# Mutating a minibinder against a sensor histidine kinase

The target was a sensor histidine kinase from Streptomyces abikoensis, possibly just one domain of it.

Target sequence: MGSTSADPPATPDEHTDCRWQERRRVARDLHDHIGGALATARRLLVECGPGVDDPGRLAAAQVFLHEAEDHLRGLLGELVTATELPPLGEAIEGFAAEAAPPGLDVTVKITGNENLVATAHRRALFLAVREALRNTFEHAGASRVAVSVRTTRWWVHAAVEDDGRGFDPERATDGEGRPARGVASMTQRVEDIGGKLTIESSPVDGTRVDMHLPLRPRT

Starting binder sequence: RRLRRLLQRLLRRRRRDEEMSDEEMAALAMKQLDEYFDENEDENDDGETEEEYEMLEDILYPNQ

Folding the sequences together gives this model.
């Protein structure tokens, strides 16, 4: 019974290609990043042998397991956000409640009617804000971070500003030579929906990420 | 109340300062807009005009 393509899908969904591409992306990411990291960690642990611990090999295995866990968390977060997004203030405050370090003062100000923004665009803005907040939580050493999202009938302007130690954007690489703190990912998310993202950061003034999205088509 | 004046200053600054990159200009504009709306909360009412929208678009998306 080697039927190959005799029966096309019965679904009328015009976006079936997008859902299929996302499933393939998730499957590839799981295979390439989580499966590989788990296999490497398992191999390192097996090579330690019973009753003999190699502290360097154990630490390496823990790094690979941590990396797999982080990637899985990211993928699950993307899937949840893709299918359901509460109001932006609730979503942002919920992430901060889960992830903010103790003692960090997080404020969130949402103004305007966010329903003017298409659901996919609100999702992209949330993911960019979340990444900016994660950078603050994990890297800035800040005592305060402020998030604002202002929606008018013409545009959305979102900002994340912290009072932490910052970084030099022109030298912004981490110790592994890639752009620090997810800058390329945040920028791409906003530019993919027609917006603009800017970052100002310095050791003296902390970090400010701004996002702008026009809501009117160009004439 | 004074959004048009702010945007006019930003456009004049871009014309005058040819060493400022488009990205630097966009970052300056976004920061000044945020400060403007913080200081003028009683005028944050969606009263922006089409002219102000076009001025901001010219600043943030200069080759479009």
């Amino acid at each position: 019974m080697g039927s190959t393509s005799a029966d096309p899908p019965a679904t009328p969904d015009e976006h079936t290609d997008c859902r299929w591409q996302e499933r393939r992306r998730v499957a590839r990411d799981l295979h390439d990043h989580i499966g590989g990291a788990l296999a490497t960690a398992r191999r390192l642990l097996v090579e330690c042998g019973p009753g003999v611990d190699d502290p360097g090999r154990l630490a390496a295995a823990q790094v690979f397991l941590h990396e797999a866990e982080d990637h899985l968390r990211g993928l699950l977060g993307e899937l949840v956000t893709a299918t359901e997004l509460p109001p932006l203030g609730e979503a942002i405050e919920g992430f901060a409640a889960e992830a903010a370090p103790p003692g960090l003062d997080v404020t969130v100000k949402i103004t305007g009617n966010e329903n003017l923004v298409a659901t996919a665009h609100r999702r992209a803005l949330f993911l960019a804000v979340r990444e900016a907040l994660r950078n603050t939580f994990e890297h800035a050493g800040a005592s305060r971070v402020a998030v604002s999202v202002r929606t008018t009938r013409w545009w959305v302007h979102a900002a994340v500003e912290d009072d932490g130690r910052g970084f030099d954007p022109e030298r912004a690489t981490d110790g592994e030579g890639r752009p620090a703190r997810g800058v390329a990912s945040m920028t791409q998310r906003v530019e993919d929906i027609g917006g603009k993202l800017t970052i100002e950061s310095s050791p003296v003034d902390g970090t400010r990420v701004d996002m702008h999205l026009p809501l009117r088509p160009r004439t | 109340r004074r959004l048009r004046r702010l945007l006019q200053r930003l456009l004049r600054r871009r014309r005058r300062d040819e060493e400022m990159s488009d990205e630097e200009m966009a970052a300056l504009a976004m920061k000044q807009l945020d400060e403007y709306f913080d200081e003028n909360e009683d005028e944050n009412d969606d009263g922006e005009t089409e002219e102000e929208y076009e001025m901001l678009e010219d600043i943030l998306y200069p080759n479009q």

All structures and changes in binding described here were predicted, not measured.

## Step 1: Lys31 to Arg, Glu50 to Gln

The binder's Lys31, in helix 2, grazed the target's Glu200, Arg208 and Asp210, while Glu50, in helix 3, rested on target Trp154. The variant ranked better and became the incumbent, the design to beat. Arg31 formed a salt bridge with Glu200, a plausible source of the gain, though Gln50, still against Trp154, may have contributed.

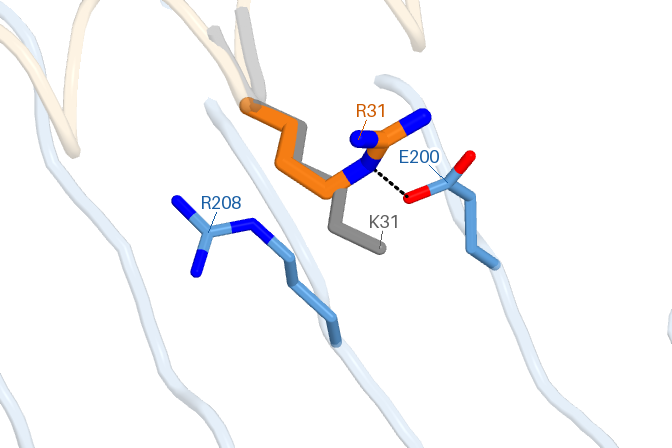
Lys31 to Arg near Glu200 and Arg208, with the old side chain gray, the new one orange and target residues blue. In every panel, a dashed line is a polar contact in that particular model; the text goes by what most predictions agree on, which may be fewer bonds.

## Step 2: Arg31 to Asn, Asp46 to Asn

Arg31 held that salt bridge, and loop residue Asp46 brushed target Arg153. The pair ranked far worse, with no reliable placement of the binder. Short, neutral asparagine cannot replace arginine's charge pairing, which may explain part of the loss.

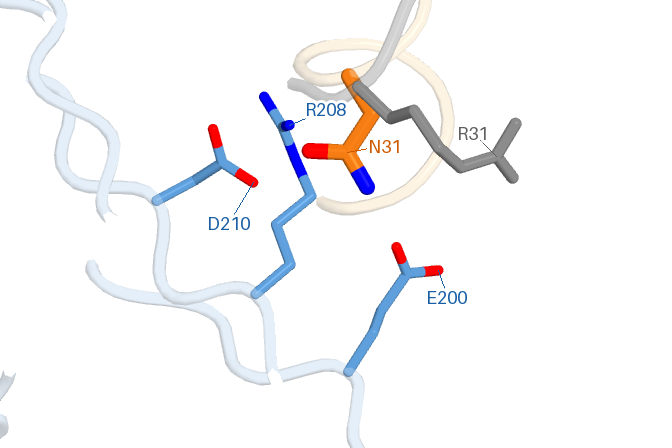
Arg31 to Asn, laid onto the incumbent's pose, near target Glu200, Arg208 and Asp210.

## Step 3: Leu3 to Phe, Glu48 to Ala

Leu3, in helix 1, scarcely reached target Trp155. Loop residue Glu48 lay against target Thr152 and Trp155, its backbone hydrogen-bonded to Trp154. The modelled interaction became much stronger, and both mutations were kept. Phe3 packed against Trp155, while Ala48 retained the backbone bond and the Trp155 contact. Added aromatic packing, removal of a charge beside the tryptophans, or both could have helped.

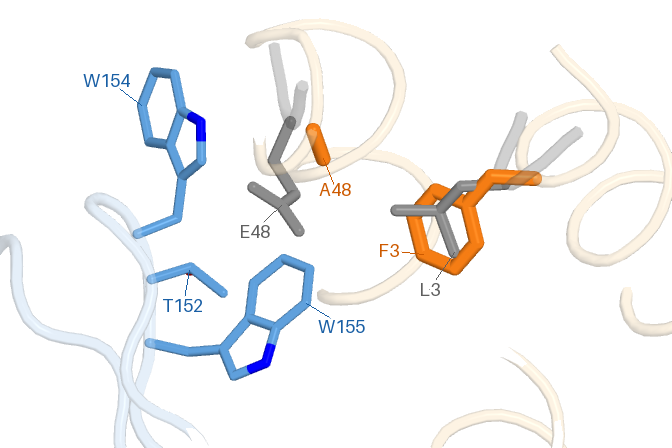
Glu48 to Ala and Leu3 to Phe, with target Thr152, Trp154 and Trp155.

## Step 4: Glu41 to Lys, Ala48 to Met, Tyr61 to Asn

Glu41 paired with target Lys109, and Ala48 held target Trp154 through its backbone. Tyr61 nestled among target Gly195, Lys196, His212, Pro214 and Arg218, hydrogen-bonding to Lys196 and His212. The calculation strongly disfavored the trio and gave no dependable complex. Both the charge reversal and the loss of the tyrosine ring were plausible causes.

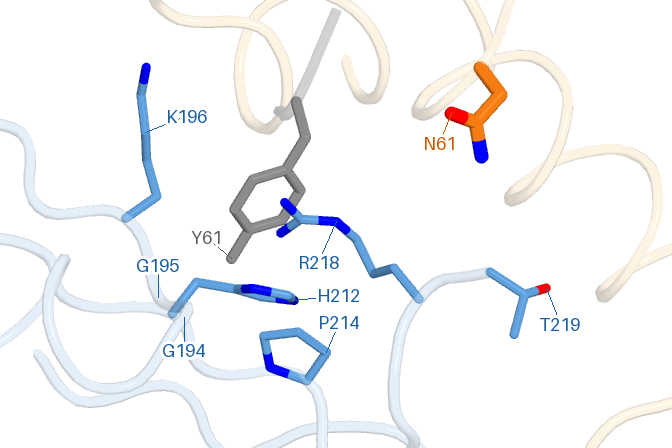
Tyr61 to Asn, overlaid on the incumbent's pose, near target Lys196, His212 and Pro214.

## Step 5: Glu57 to Trp, Leu60 to Thr

In helix 3, Glu57 formed a salt bridge with target Arg218, and Leu60 leaned on target His212. This variant ranked far worse, its binding position uncertain. Tryptophan may have been too bulky, or threonine too small and polar to cover the histidine.

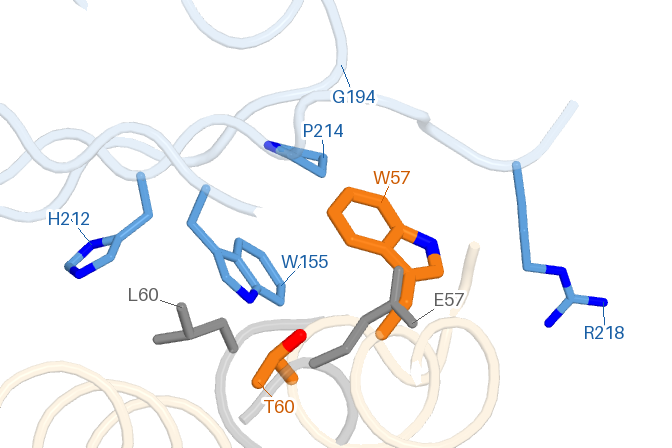
Glu57 to Trp and Leu60 to Thr, near target His212, Pro214 and Arg218.

## Step 6: Arg31 to Met, Phe37 to Ala

Arg31 engaged target Glu200 and Arg208, and Phe37, further along helix 2, lay against target Arg150 and Trp155. The mutations were predicted to destabilize the complex greatly, and no convincing arrangement emerged. Giving up a salt bridge and an aromatic ring together was probably too costly.

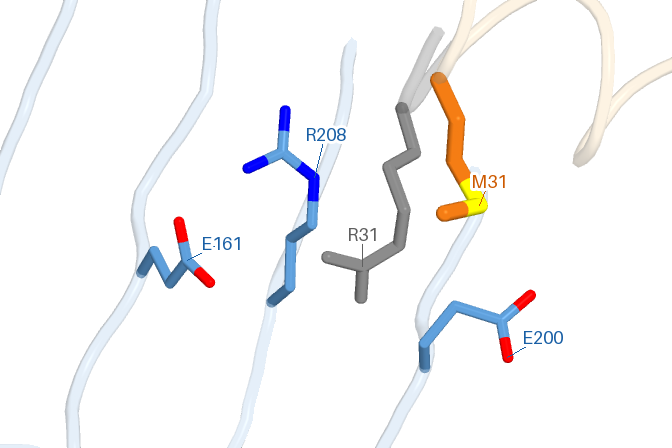
Arg31 to Met, with target Glu161, Glu200 and Arg208.

## Step 7: Asp34 to Met

Asp34, in helix 2, made salt bridges with target Arg150 and Arg208. Its replacement ranked far worse. Met34 touched target Ser148, His157 and Arg208, but both bridges disappeared, as did one from binder Asp38 to target Lys109. In this background, the new packing apparently could not repay the lost charge pairs.

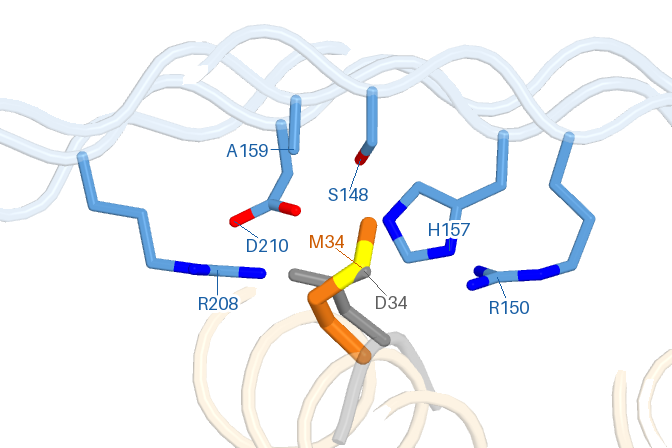
Asp34 to Met among target Ser148, Arg150, His157 and Arg208.

## Step 8: Leu56 to Tyr

Leu56, in helix 3, packed against target Trp155. With tyrosine, the modelled interaction grew much weaker. The binder shifted, Tyr56 only skimmed target His212, and binder Ala48 lost its backbone bond to target Trp154. The larger ring probably did not fit the leucine's space.

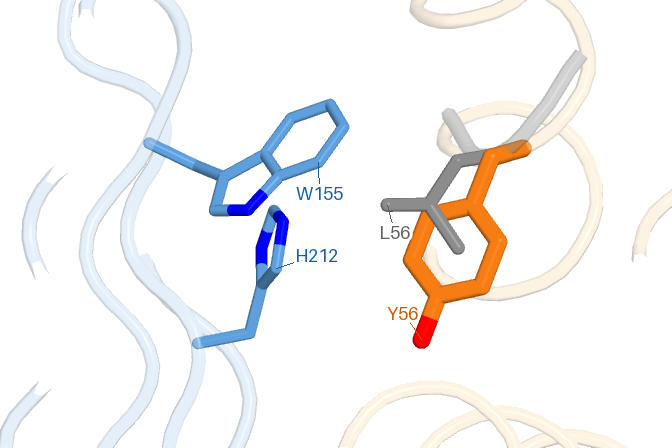
Leu56 to Tyr, with target Trp155 and His212.

## Step 9: Ala48 to Phe

Ala48 touched target Trp155 and hydrogen-bonded through its backbone to Trp154. Phenylalanine was heavily disfavored by the calculation. It packed against both tryptophans, but the backbone bond vanished, suggesting that the bond mattered more than extra nonpolar contact.

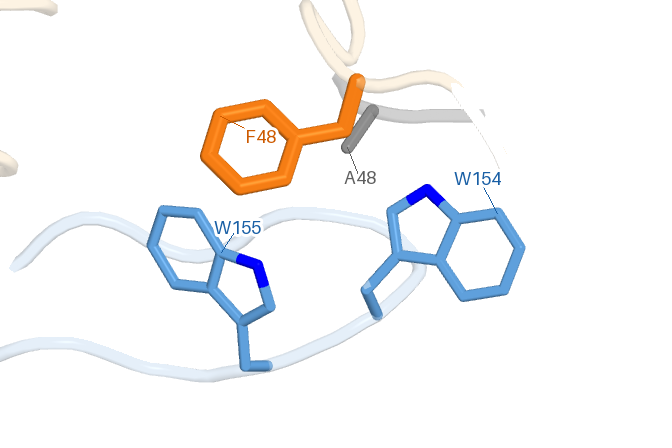
Ala48 to Phe beside target Trp154 and Trp155.

## Step 10: Ala48 to Trp, Tyr61 to Glu

Ala48 still adjoined the target's two tryptophans, and Tyr61 occupied its site around target His212. The pair ranked far worse, without a trustworthy pose. Tryptophan may have disturbed the loop as phenylalanine had, and glutamate could hardly reproduce tyrosine's packing.

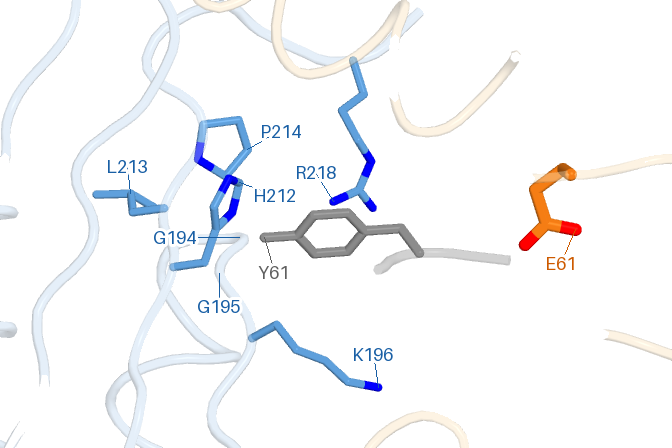
Tyr61 to Glu, laid onto the incumbent's pose, near target Lys196, His212 and Pro214.

## Step 11: Phe3 to Ile, Ala26 to Glu

Phe3 rested on target Trp155, while Ala26, in helix 2, lightly touched target Lys196 and Thr198. Predicted binding weakened sharply, and the binder had no clear placement. Lost aromatic contact or crowding by glutamate could have been responsible.

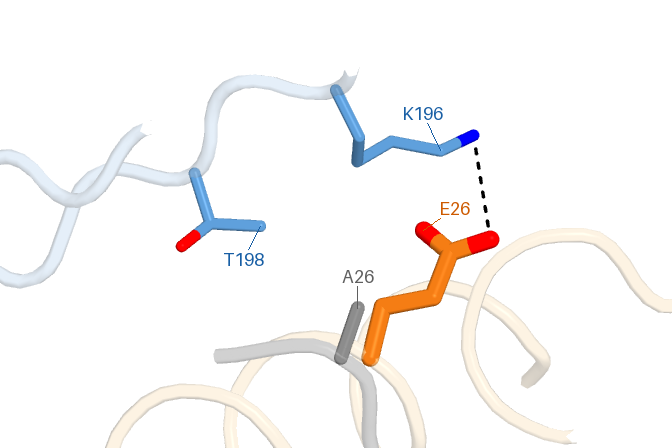
Ala26 to Glu beside target Lys196 and Thr198.

## Step 12: Leu11 to Arg, Leu33 to Gly

Leu11, in helix 1, made no consistent target contact, whereas Leu33, in helix 2, covered target Trp155 and His157. The calculation strongly disfavored the variant and could not place it reliably. Glycine removes a side chain and tends to loosen helices, though Arg11 might also have disturbed the binder's fold.

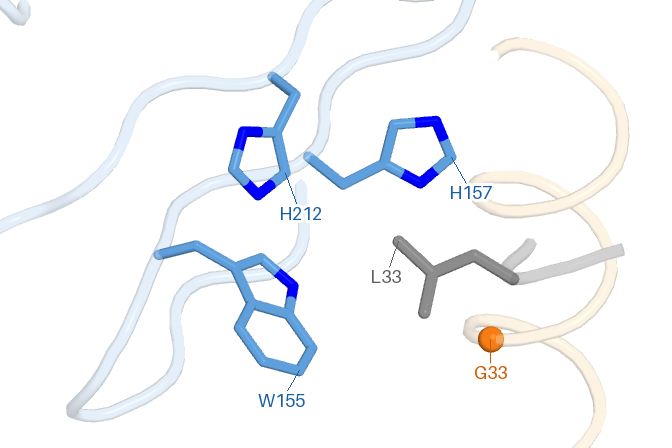
Leu33 to Gly, with target Trp155, His157 and His212.

## Step 13: Glu57 to Met

Glu57 lay along target Arg218 and paired with its charge. Methionine was predicted to stabilize the complex and entered the incumbent. Met57 packed against target Pro214 as well as Arg218, and binder Glu54 gained a hydrogen bond to target Thr219. A flexible nonpolar chain seemed to suit this spot better than the salt bridge had.

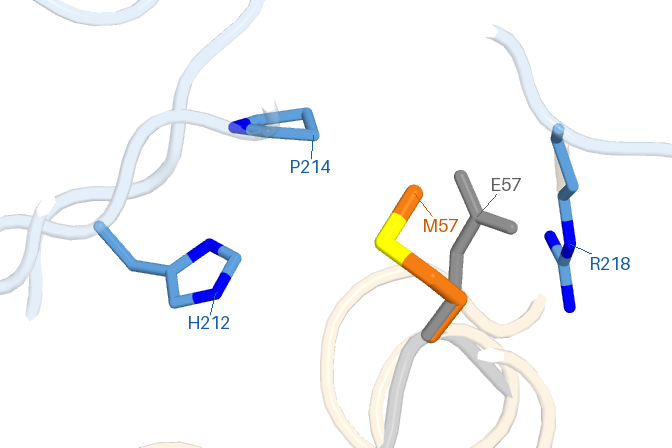
Glu57 to Met near target His212, Pro214 and Arg218.

## Step 14: Asp34 to Met, Asp45 to Pro, Glu54 to Asn

Asp34 bridged target Arg150 and Arg208, loop residue Asp45 grazed target Gly112, Thr152 and Arg153, and Glu54 bonded to target Thr219. The combination ranked better and was carried forward. Met34 packed against target Ser148 and His157, and Pro45 against Thr152. Asn54 touched target Arg218 and hydrogen-bonded to the Thr219 backbone.

Since Met34 alone had ranked far worse, its new companions, or Met57, presumably offset its cost or changed its fit. Proline may have stiffened the loop, but the contacts did not settle this.

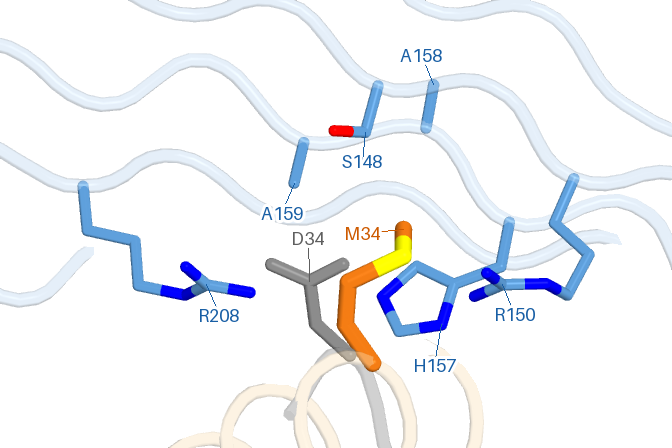
Asp34 to Met, with target Ser148, Arg150, His157 and Arg208.

## Step 15: Leu33 to Phe, Asp46 to Ser

Leu33 sat against target Trp155 and His157. Asp46 now touched target Thr152 and made hydrogen bonds with Arg153. The pair ranked far worse, leaving the pose unresolved. Phenylalanine may have overfilled its site, or serine weakened the loop's hold.

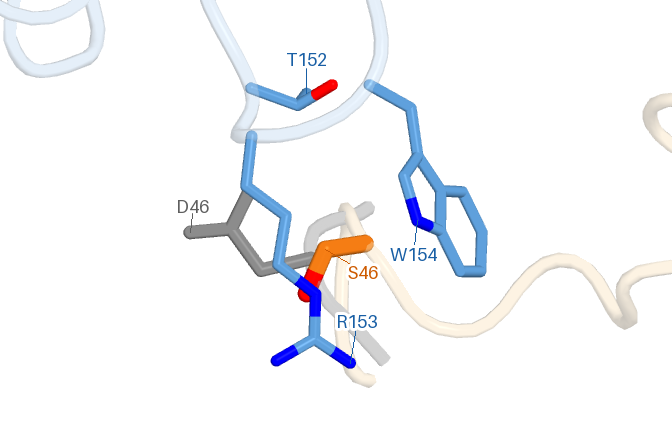
Asp46 to Ser near target Thr152, Arg153 and Trp154.

## Step 16: Ala27 to Ile, Ala48 to Asp

Ala27, in helix 2, fitted against target Thr198 and Glu200, and Ala48 retained its backbone bond to target Trp154. The modelled interaction became far weaker, with no credible pose. Branched isoleucine might have crowded the target's strand, while aspartate put a charge back beside the tryptophans.

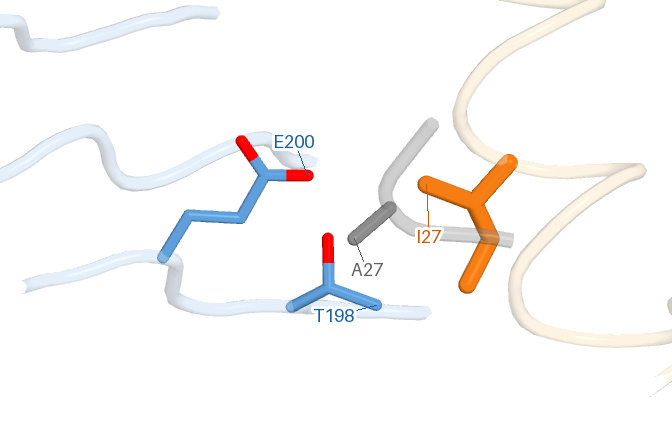
Ala27 to Ile beside target Thr198 and Glu200.

## The final design

The incumbent from step 14 was the best overall and ranked far better than the start, with a confidently predicted interface. It carried Phe3, Arg31, Met34, Pro45, Ala48, Gln50, Asn54 and Met57.

Final binder sequence: RRFRRLLQRLLRRRRRDEEMSDEEMAALAMRQLMEYFDENEDENPDGATQEEYNMLMDILYPNQ

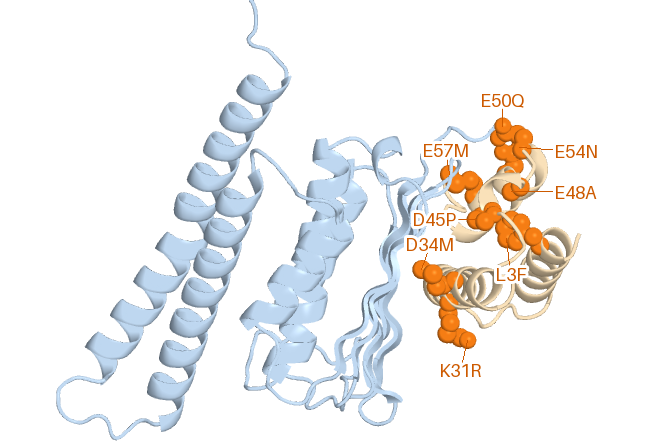
The final complex, with the target pale blue, the binder pale orange and side chains that differ from the start as orange spheres.

## What this target wants

The predictions favored nonpolar cover for target Trp155, supplied by binder Phe3, Leu33, Phe37, Tyr53 and Leu56. Around target His212 and Pro214 they favored Met57, Leu60 and the hydrogen-bonding ring of Tyr61. The binder's Met30, never varied, spanned the target's strands, and small Ala27 fitted nearby.

Polar contacts completed the modelled interface: binder Arg31 with target Glu200, Asp38 with Lys109 and Arg150, and the backbones of Asp46 and Ala48 with Arg153 and Trp154. Many of these preferences remain tentative because mutations came in groups.

The clearest things to avoid, by these predictions, were phenylalanine at binder position 48, tyrosine at 56, and methionine in place of Asp34 without accompanying changes.